The target was a polymerase nucleotidyl transferase domain-containing protein.

Target sequence: MAGVITNVAVEDKSSQISYRVIRHYPDDEEQRLLERCRDLIREVVPGATVILYGSRARGDAEADSDYDVLILTKGPVNWHLEDAIREKLYPLELETGAALSIAVFSEQEWNSPLYQAMPFTQNVKREGIVL

Starting minibinder sequence: SLFDTLRSLQLRFPKYFHKVFVVMRGAEALEAGGPSGAEKAFLRRVKRKLEKSRHNPDVSRFLIRFIEEILAN

Here is the predicted structure of the unmutated complex.
Amino acid sequence: MAGVITNVAVEDKSSQISYRVIRHYPDDEEQRLLERCRDLIREVVPGATVILYGSRARGDAEADSDYDVLILTKGPVNWHLEDAIREKLYPLELETGAALSIAVFSEQEWNSPLYQAMPFTQNVKREGIVL
Amino acid sequence: SLFDTLRSLQLRFPKYFHKVFVVMRGAEALEAGGPSGAEKAFLRRVKRKLEKSRHNPDVSRFLIRFIEEILAN
């Protein structure tokens, strides 16, 4: 039987996203990667919320698993913004060999009833780790 | 066109979005004189992930073929 993940820290921002996860800290190299990823994303999208999800957040990733990264922006999202973020991250991917797979939504979209009903959104709320 | 095909794959198969992005970057690098050693290594890593994927075998094989063409030139 899978155990319930209990939060160590509680955050309720904008009342739309509220989740907490207790997990092992990543090793130093992985921590540096995630911090660099977050910082690079925020150079493109100041104030973005950056959330790790998927197997890396659950702790069941294989060595070559993607890092699944959710980006929530305060402003609108379009293809040019998504492409700019991917271009910003690509040199980090080449340097480290890590694949950084992004999903970008506005906070308004993320918190809409349509998105909140989607299994993807529910999984991220359950397993996501704010970076 | 190639971009239209790749963009369609991105929209229809979200789990392949990043892999398609990497293939597009590889194709651009090929046009610009060929991928660097680091780019080739990264393409080989993505190819290995596609070979292990069981989500959409047809999409995976399609992308693998493109990576192989990029690496061959």

Every verdict on binding came from a computed assessment of a predicted interface, so neither structures nor outcomes were measured.

The first trial changed Phe21 to Glu in the binder's second helix, where the ring had rested against the target's Arg86 and Tyr90. The modelled interface deteriorated, and the starting sequence remained the working design. The variant could not be placed reliably on the target. Although glutamate can pair with arginine, it was probably a poor substitute for a broad nonpolar surface.

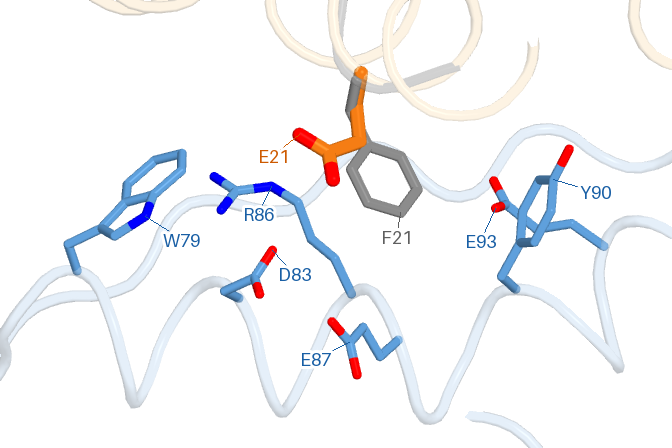
Phe21 to Glu, overlaid on the earlier pose, with the old side chain in gray, the new one in orange and target residues, including Arg86 and Tyr90, in blue. Dashes in these pictures mark polar contacts in a single prediction; some don't hold up in repeat predictions, and the text doesn't count them.

In the binder's third helix, Phe42 to Lys replaced a ring that lay against the target's Tyr90, Glu93, Leu94 and the stretch from Gly97 to Ala99. The result was a poorer predicted binder and was set aside. No dependable binding geometry emerged, perhaps because a slender, charged chain could not cover this patch as the ring had.

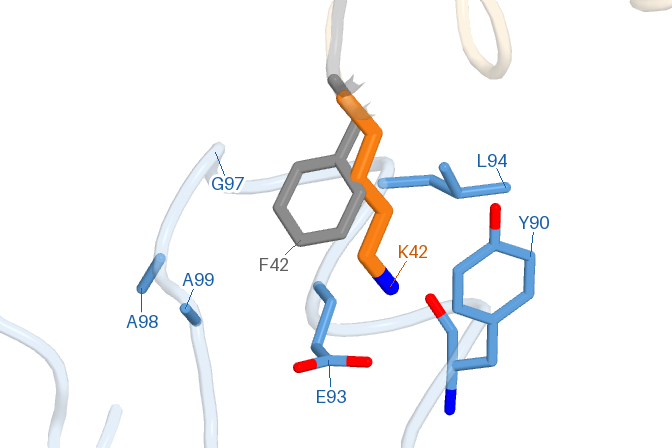
Phe42 to Lys, overlaid on the earlier pose beside target Tyr90, Glu93, Leu94 and Gly97 to Ala99.

Arg25 to Lys altered a second-helix residue that touched the target's Tyr90 and Glu87 and formed a salt bridge with the latter. The modelled interface improved, and Lys25 entered the working design. Lysine kept the salt bridge and the contact with Tyr90 while packing less against Glu87. Its smaller charged tip may have been easier to accommodate, though the contacts showed no clear gain.

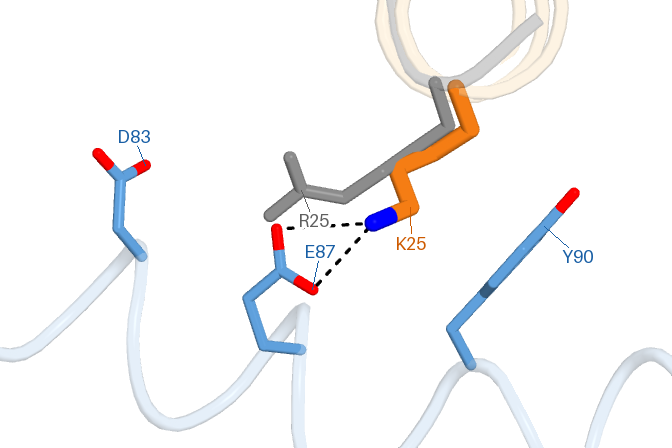
Arg25 to Lys, with target Asp83, Glu87 and Tyr90.

The next trial changed Arg7 to Ile in the binder's first helix, where arginine had leaned on the target's Trp79. Predicted binding was essentially unchanged, so Arg7 stayed. Isoleucine found no lasting contact with the target, which suggested that this touch on Trp79 contributed little.

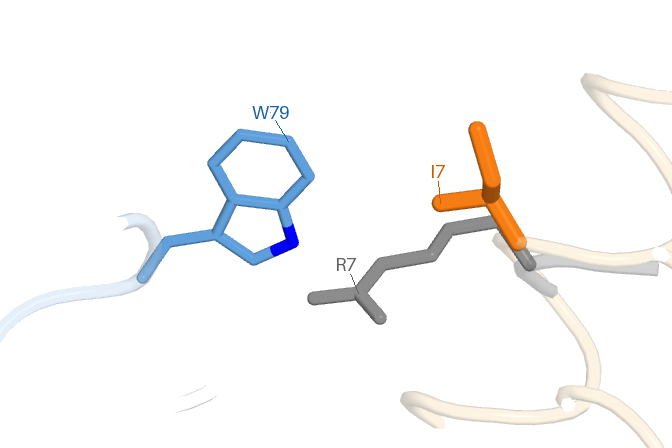
Arg7 to Ile, beside target Trp79.

Arg45 to Lys, in the third helix, replaced a side chain that lay against the target's Gly97 and hydrogen-bonded to its backbone. This variant was a far better predicted binder and became the working design. Lysine made the same contacts, so they did not explain the gain. One possibility was that arginine's bulkier end fitted awkwardly beside this target loop.

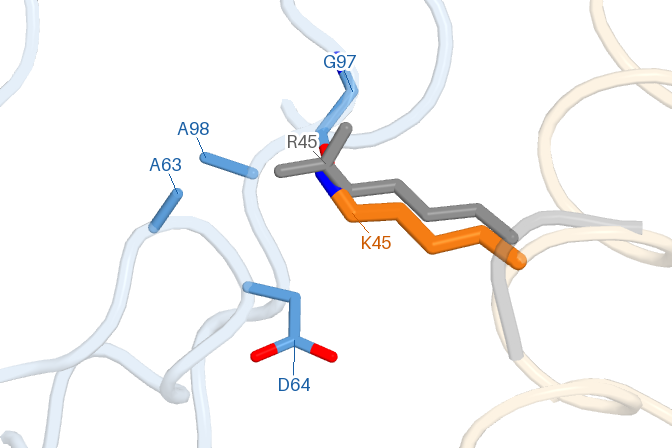
Arg45 to Lys, with target Asp64, Gly97 and Ala98.

In the same helix, Glu39 to Tyr changed a residue that rested on the target's Leu94. The modelled interface deteriorated sharply, and Glu39 was retained. The prediction gave no trustworthy arrangement of the complex. An aromatic ring can suit a leucine neighbour, but here it may have been too bulky, or the binder may have needed the lost negative charge.

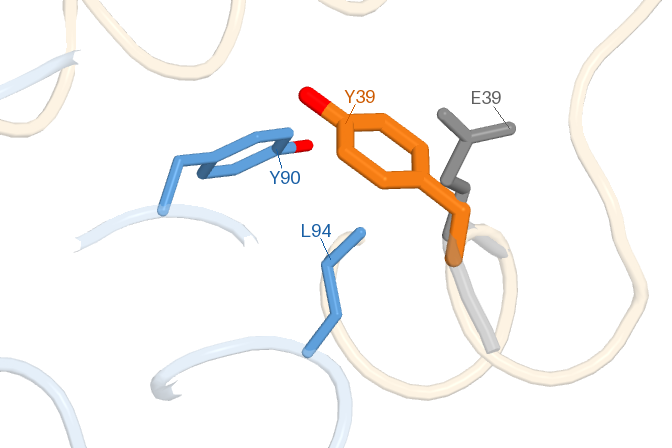
Glu39 to Tyr, overlaid on the earlier pose near target Tyr90 and Leu94.

Phe21 to Leu put an aliphatic side chain in place of the binder ring that met the target's Arg86 and Tyr90. It gave a much poorer predicted binder and was dropped. With no reliable placement, its contacts could not be read. Hydrophobicity alone seemed insufficient, plausibly because a flat aromatic face suits arginine and tyrosine neighbours better.

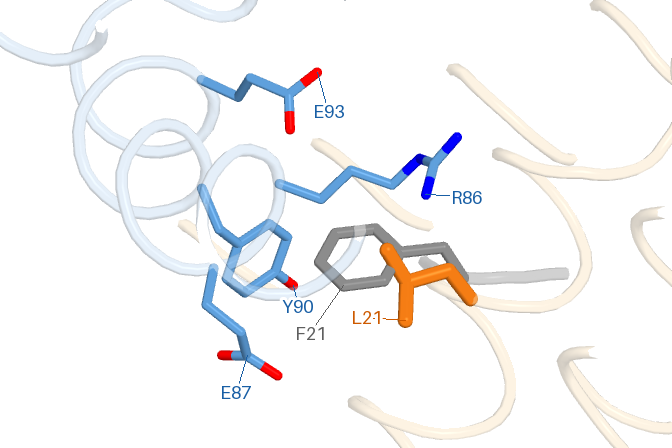
Phe21 to Leu, overlaid on the earlier pose with target Arg86, Glu87, Tyr90 and Glu93.

One position along the binder, Val22 to Ser changed a residue that only grazed the target's Tyr90. The modelled interface deteriorated greatly, so valine stayed. Serine grazed Tyr90 too, while the binder's Phe42 lost its contact with the target's Ala98. These small differences hardly accounted for the outcome. Valine may have supported nonpolar packing that held the binder's contact residues in position.

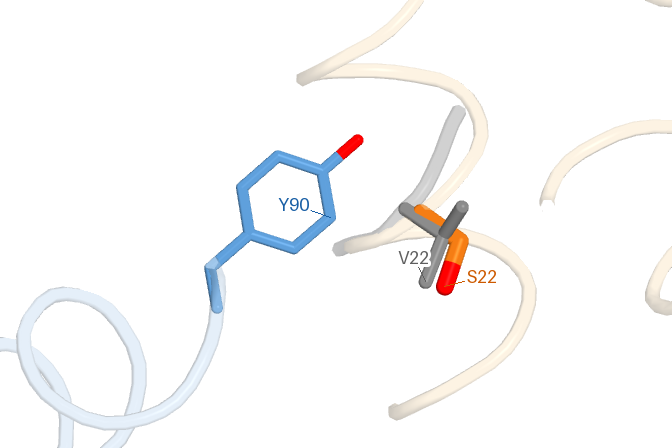
Val22 to Ser, beside target Tyr90.

Phe21 to Ile exchanged the ring lying on the target's Arg86 and Tyr90 for a side chain branched close to the backbone. Predicted binding was far poorer, and the working design kept Phe21. This variant also lacked a well-defined position on the target. Together with the leucine result, that pointed to a need for the ring's reach and flat shape.

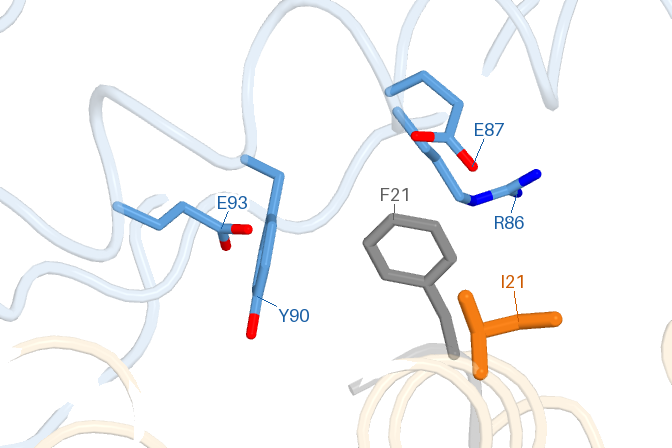
Phe21 to Ile, overlaid on the earlier pose with target Arg86, Glu87, Tyr90 and Glu93.

Phe42 to Lys was then tried with Lys25 and Lys45 present, the ring still covering the target's Tyr90, Glu93, Leu94 and Gly97 to Ala99. The modelled interface deteriorated severely, and the change was discarded. Lys42 formed a salt bridge with Glu93 and a hydrogen bond to the backbone of Ala98, but packed only against Glu93. The binder's Lys45 also stopped packing against Gly97. The new polar bonds apparently could not repay the loss of broad surface contact.

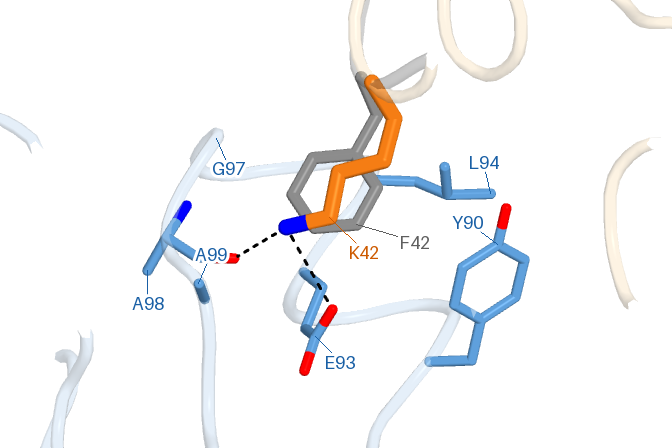
Phe42 to Lys, among target Tyr90, Glu93, Leu94 and Gly97 to Ala99.

In the binder's fourth helix, Phe66 to Val changed a residue with no persistent target contact. The variant was a better predicted binder, and Val66 was carried forward. Valine did not engage the target either, but contacts shifted elsewhere. The binder's Phe17 gained packing against the target's Glu82 and Asp83, and its His18 gained a hydrogen bond to Arg86. Meanwhile, binder residues His18, Phe42 and Lys45 lost packing against Ala99, Ala98 and Gly97, respectively. The benefit was presumably indirect, perhaps through an adjustment in how the binder's helices sat together.

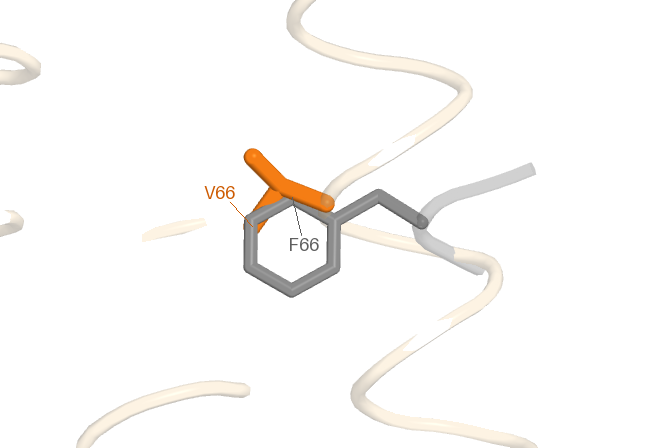
Phe66 to Val, with no target residue near enough to be drawn.

Phe17 to Ala removed a second-helix ring that touched the target's Trp79, Glu82, Asp83 and Arg86. The modelled interface improved, and Ala17 joined the working design. Alanine only brushed Arg86. The binder's His18 gave up its contacts with Arg86 and settled against Glu93, its Lys25 gained packing against Glu87, and its Val22 lost packing against Tyr90. The binder's Glu28 also came near the like-charged Glu87. A large ring beside mostly charged residues may have hindered the seating of the helix, despite all that it touched.

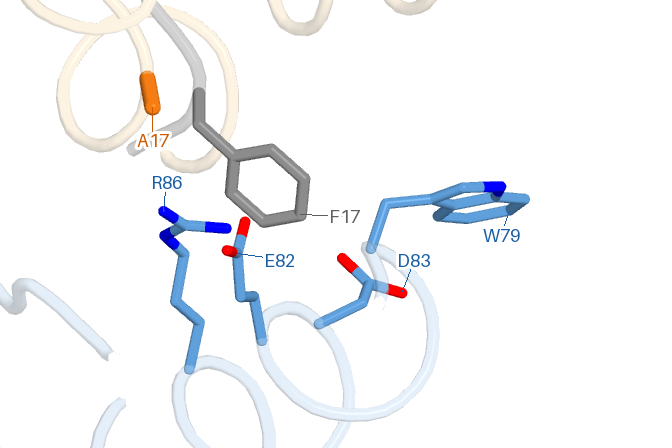
Phe17 to Ala, with target Trp79, Glu82, Asp83 and Arg86.

Phe42 to Tyr added a hydroxyl to the binder ring seated among the target's Tyr90, Glu93, Leu94 and Gly97 to Ala99. The modelled interface held level, and Phe42 remained. Tyrosine preserved the packing from Tyr90 through Gly97 and traded that on Ala98 and Ala99 for hydrogen bonds to Glu93 and the Ala98 backbone. Set beside the lysine trials, this suggested that the aromatic ring mattered more than added polar bonds.

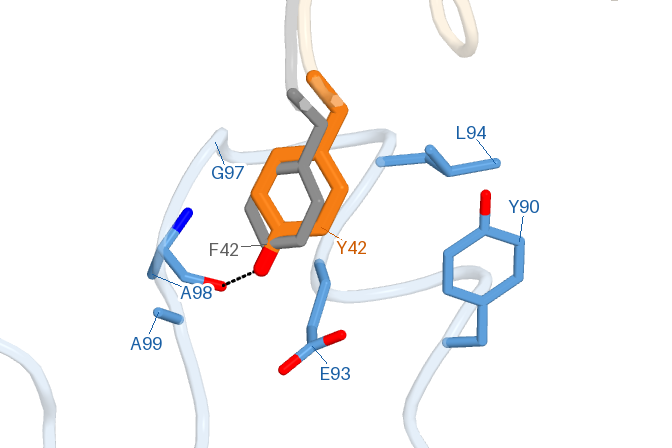
Phe42 to Tyr, among target Tyr90, Glu93, Leu94 and Gly97 to Ala99.

Phe21 to Ser placed a small polar residue where the binder's ring now contacted the target's Arg86, Glu87 and Tyr90. A poorer predicted binder resulted, and the change was not kept. Serine made only a glancing contact with Arg86, probably leaving bare the part of the target helix that phenylalanine had covered.

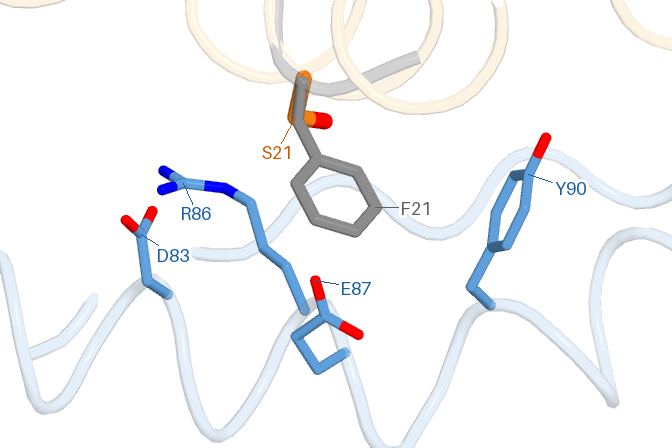
Phe21 to Ser, with target Asp83, Arg86, Glu87 and Tyr90.

His55 to Glu introduced a negative charge in a binder loop, at a position without regular target contact. It made no appreciable difference to predicted binding, and His55 was left in place. Glutamate likewise stayed clear of the target, consistent with a position outside the interface.

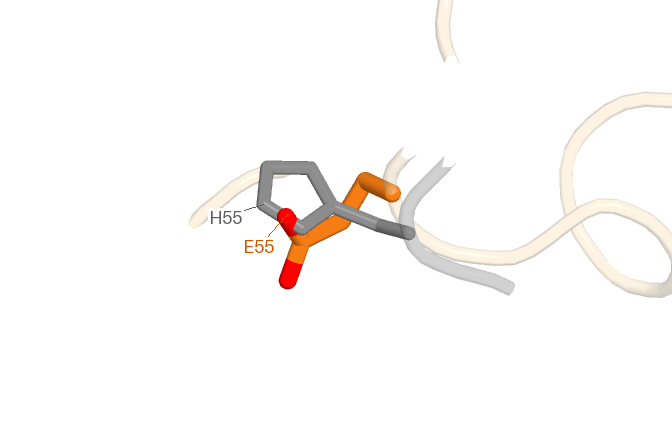
His55 to Glu, with no target residue within drawing range.

Lys45 to Ala cut back the binder side chain that hydrogen-bonded to the backbone of the target's Gly97. The modelled interface was about as good as before, and the working design kept Lys45. Alanine had no sustained target contact, while the binder's Lys49 gained packing against Asp64. The hydrogen bond thus seemed dispensable in this background, and the earlier gain from lysine may have owed more to removing arginine.

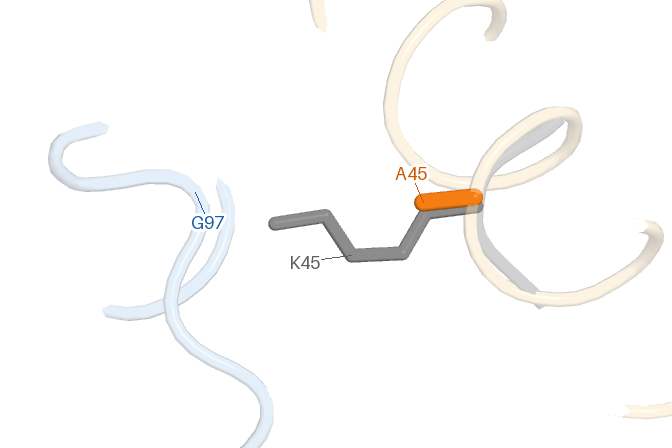
Lys45 to Ala, beside target Gly97.

Ala38 to Met lengthened a third-helix residue that just reached the target's Leu94. Predicted binding stayed much the same, and Ala38 was retained. Methionine lay against both Leu94 and Glu95, but the added contact may have been offset by the cost of ordering a flexible side chain.

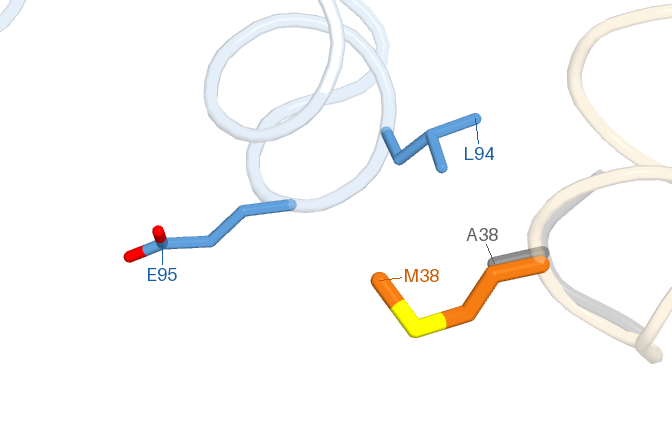
Ala38 to Met, with target Leu94 and Glu95.

The best design of the series combined Arg25 to Lys, Arg45 to Lys, Phe66 to Val and Phe17 to Ala. It was a far better predicted binder than the start, and its interface was modelled with confidence.

Final sequence: SLFDTLRSLQLRFPKYAHKVFVVMKGAEALEAGGPSGAEKAFLRKVKRKLEKSRHNPDVSRFLIRVIEEILAN

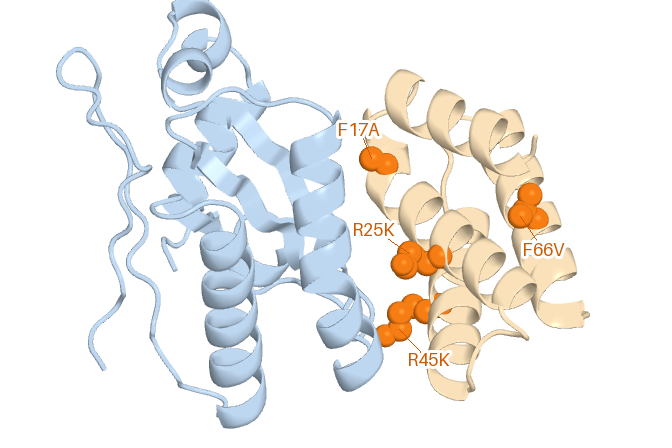
The whole final complex, with the target in pale blue, the binder in pale orange and the side chains that differ from the start as orange spheres.

Against this target, the predictions favored a binder built around aromatic residues at positions 21 and 42. Phe21 covered the target's Arg86, Glu87 and Tyr90, and outperformed every aliphatic, polar or acidic replacement tried. Phe42 covered Tyr90, Glu93, Leu94 and Gly97 to Ala99, where tyrosine served about equally well. Around these rings, the predictions preferred the binder's Lys25 for the salt bridge to Glu87, its Glu39 beside Leu94 and its Val22 near Tyr90. In the final model, the binder's His18 also hydrogen-bonded to Glu93, and its Lys49 and Lys52 formed salt bridges with Asp66 and Asp64, respectively, although no trial tested those positions.

Elsewhere on the binder, the predictions favored less bulk, with alanine at 17, valine at 66 and lysine rather than arginine at 45, where alanine was also tolerated. The changes tried at 7, 38 and 55 made little difference. What the predictions disfavored was serine at 22, tyrosine at 39 and the loss of either central ring, even in exchange for a new salt bridge.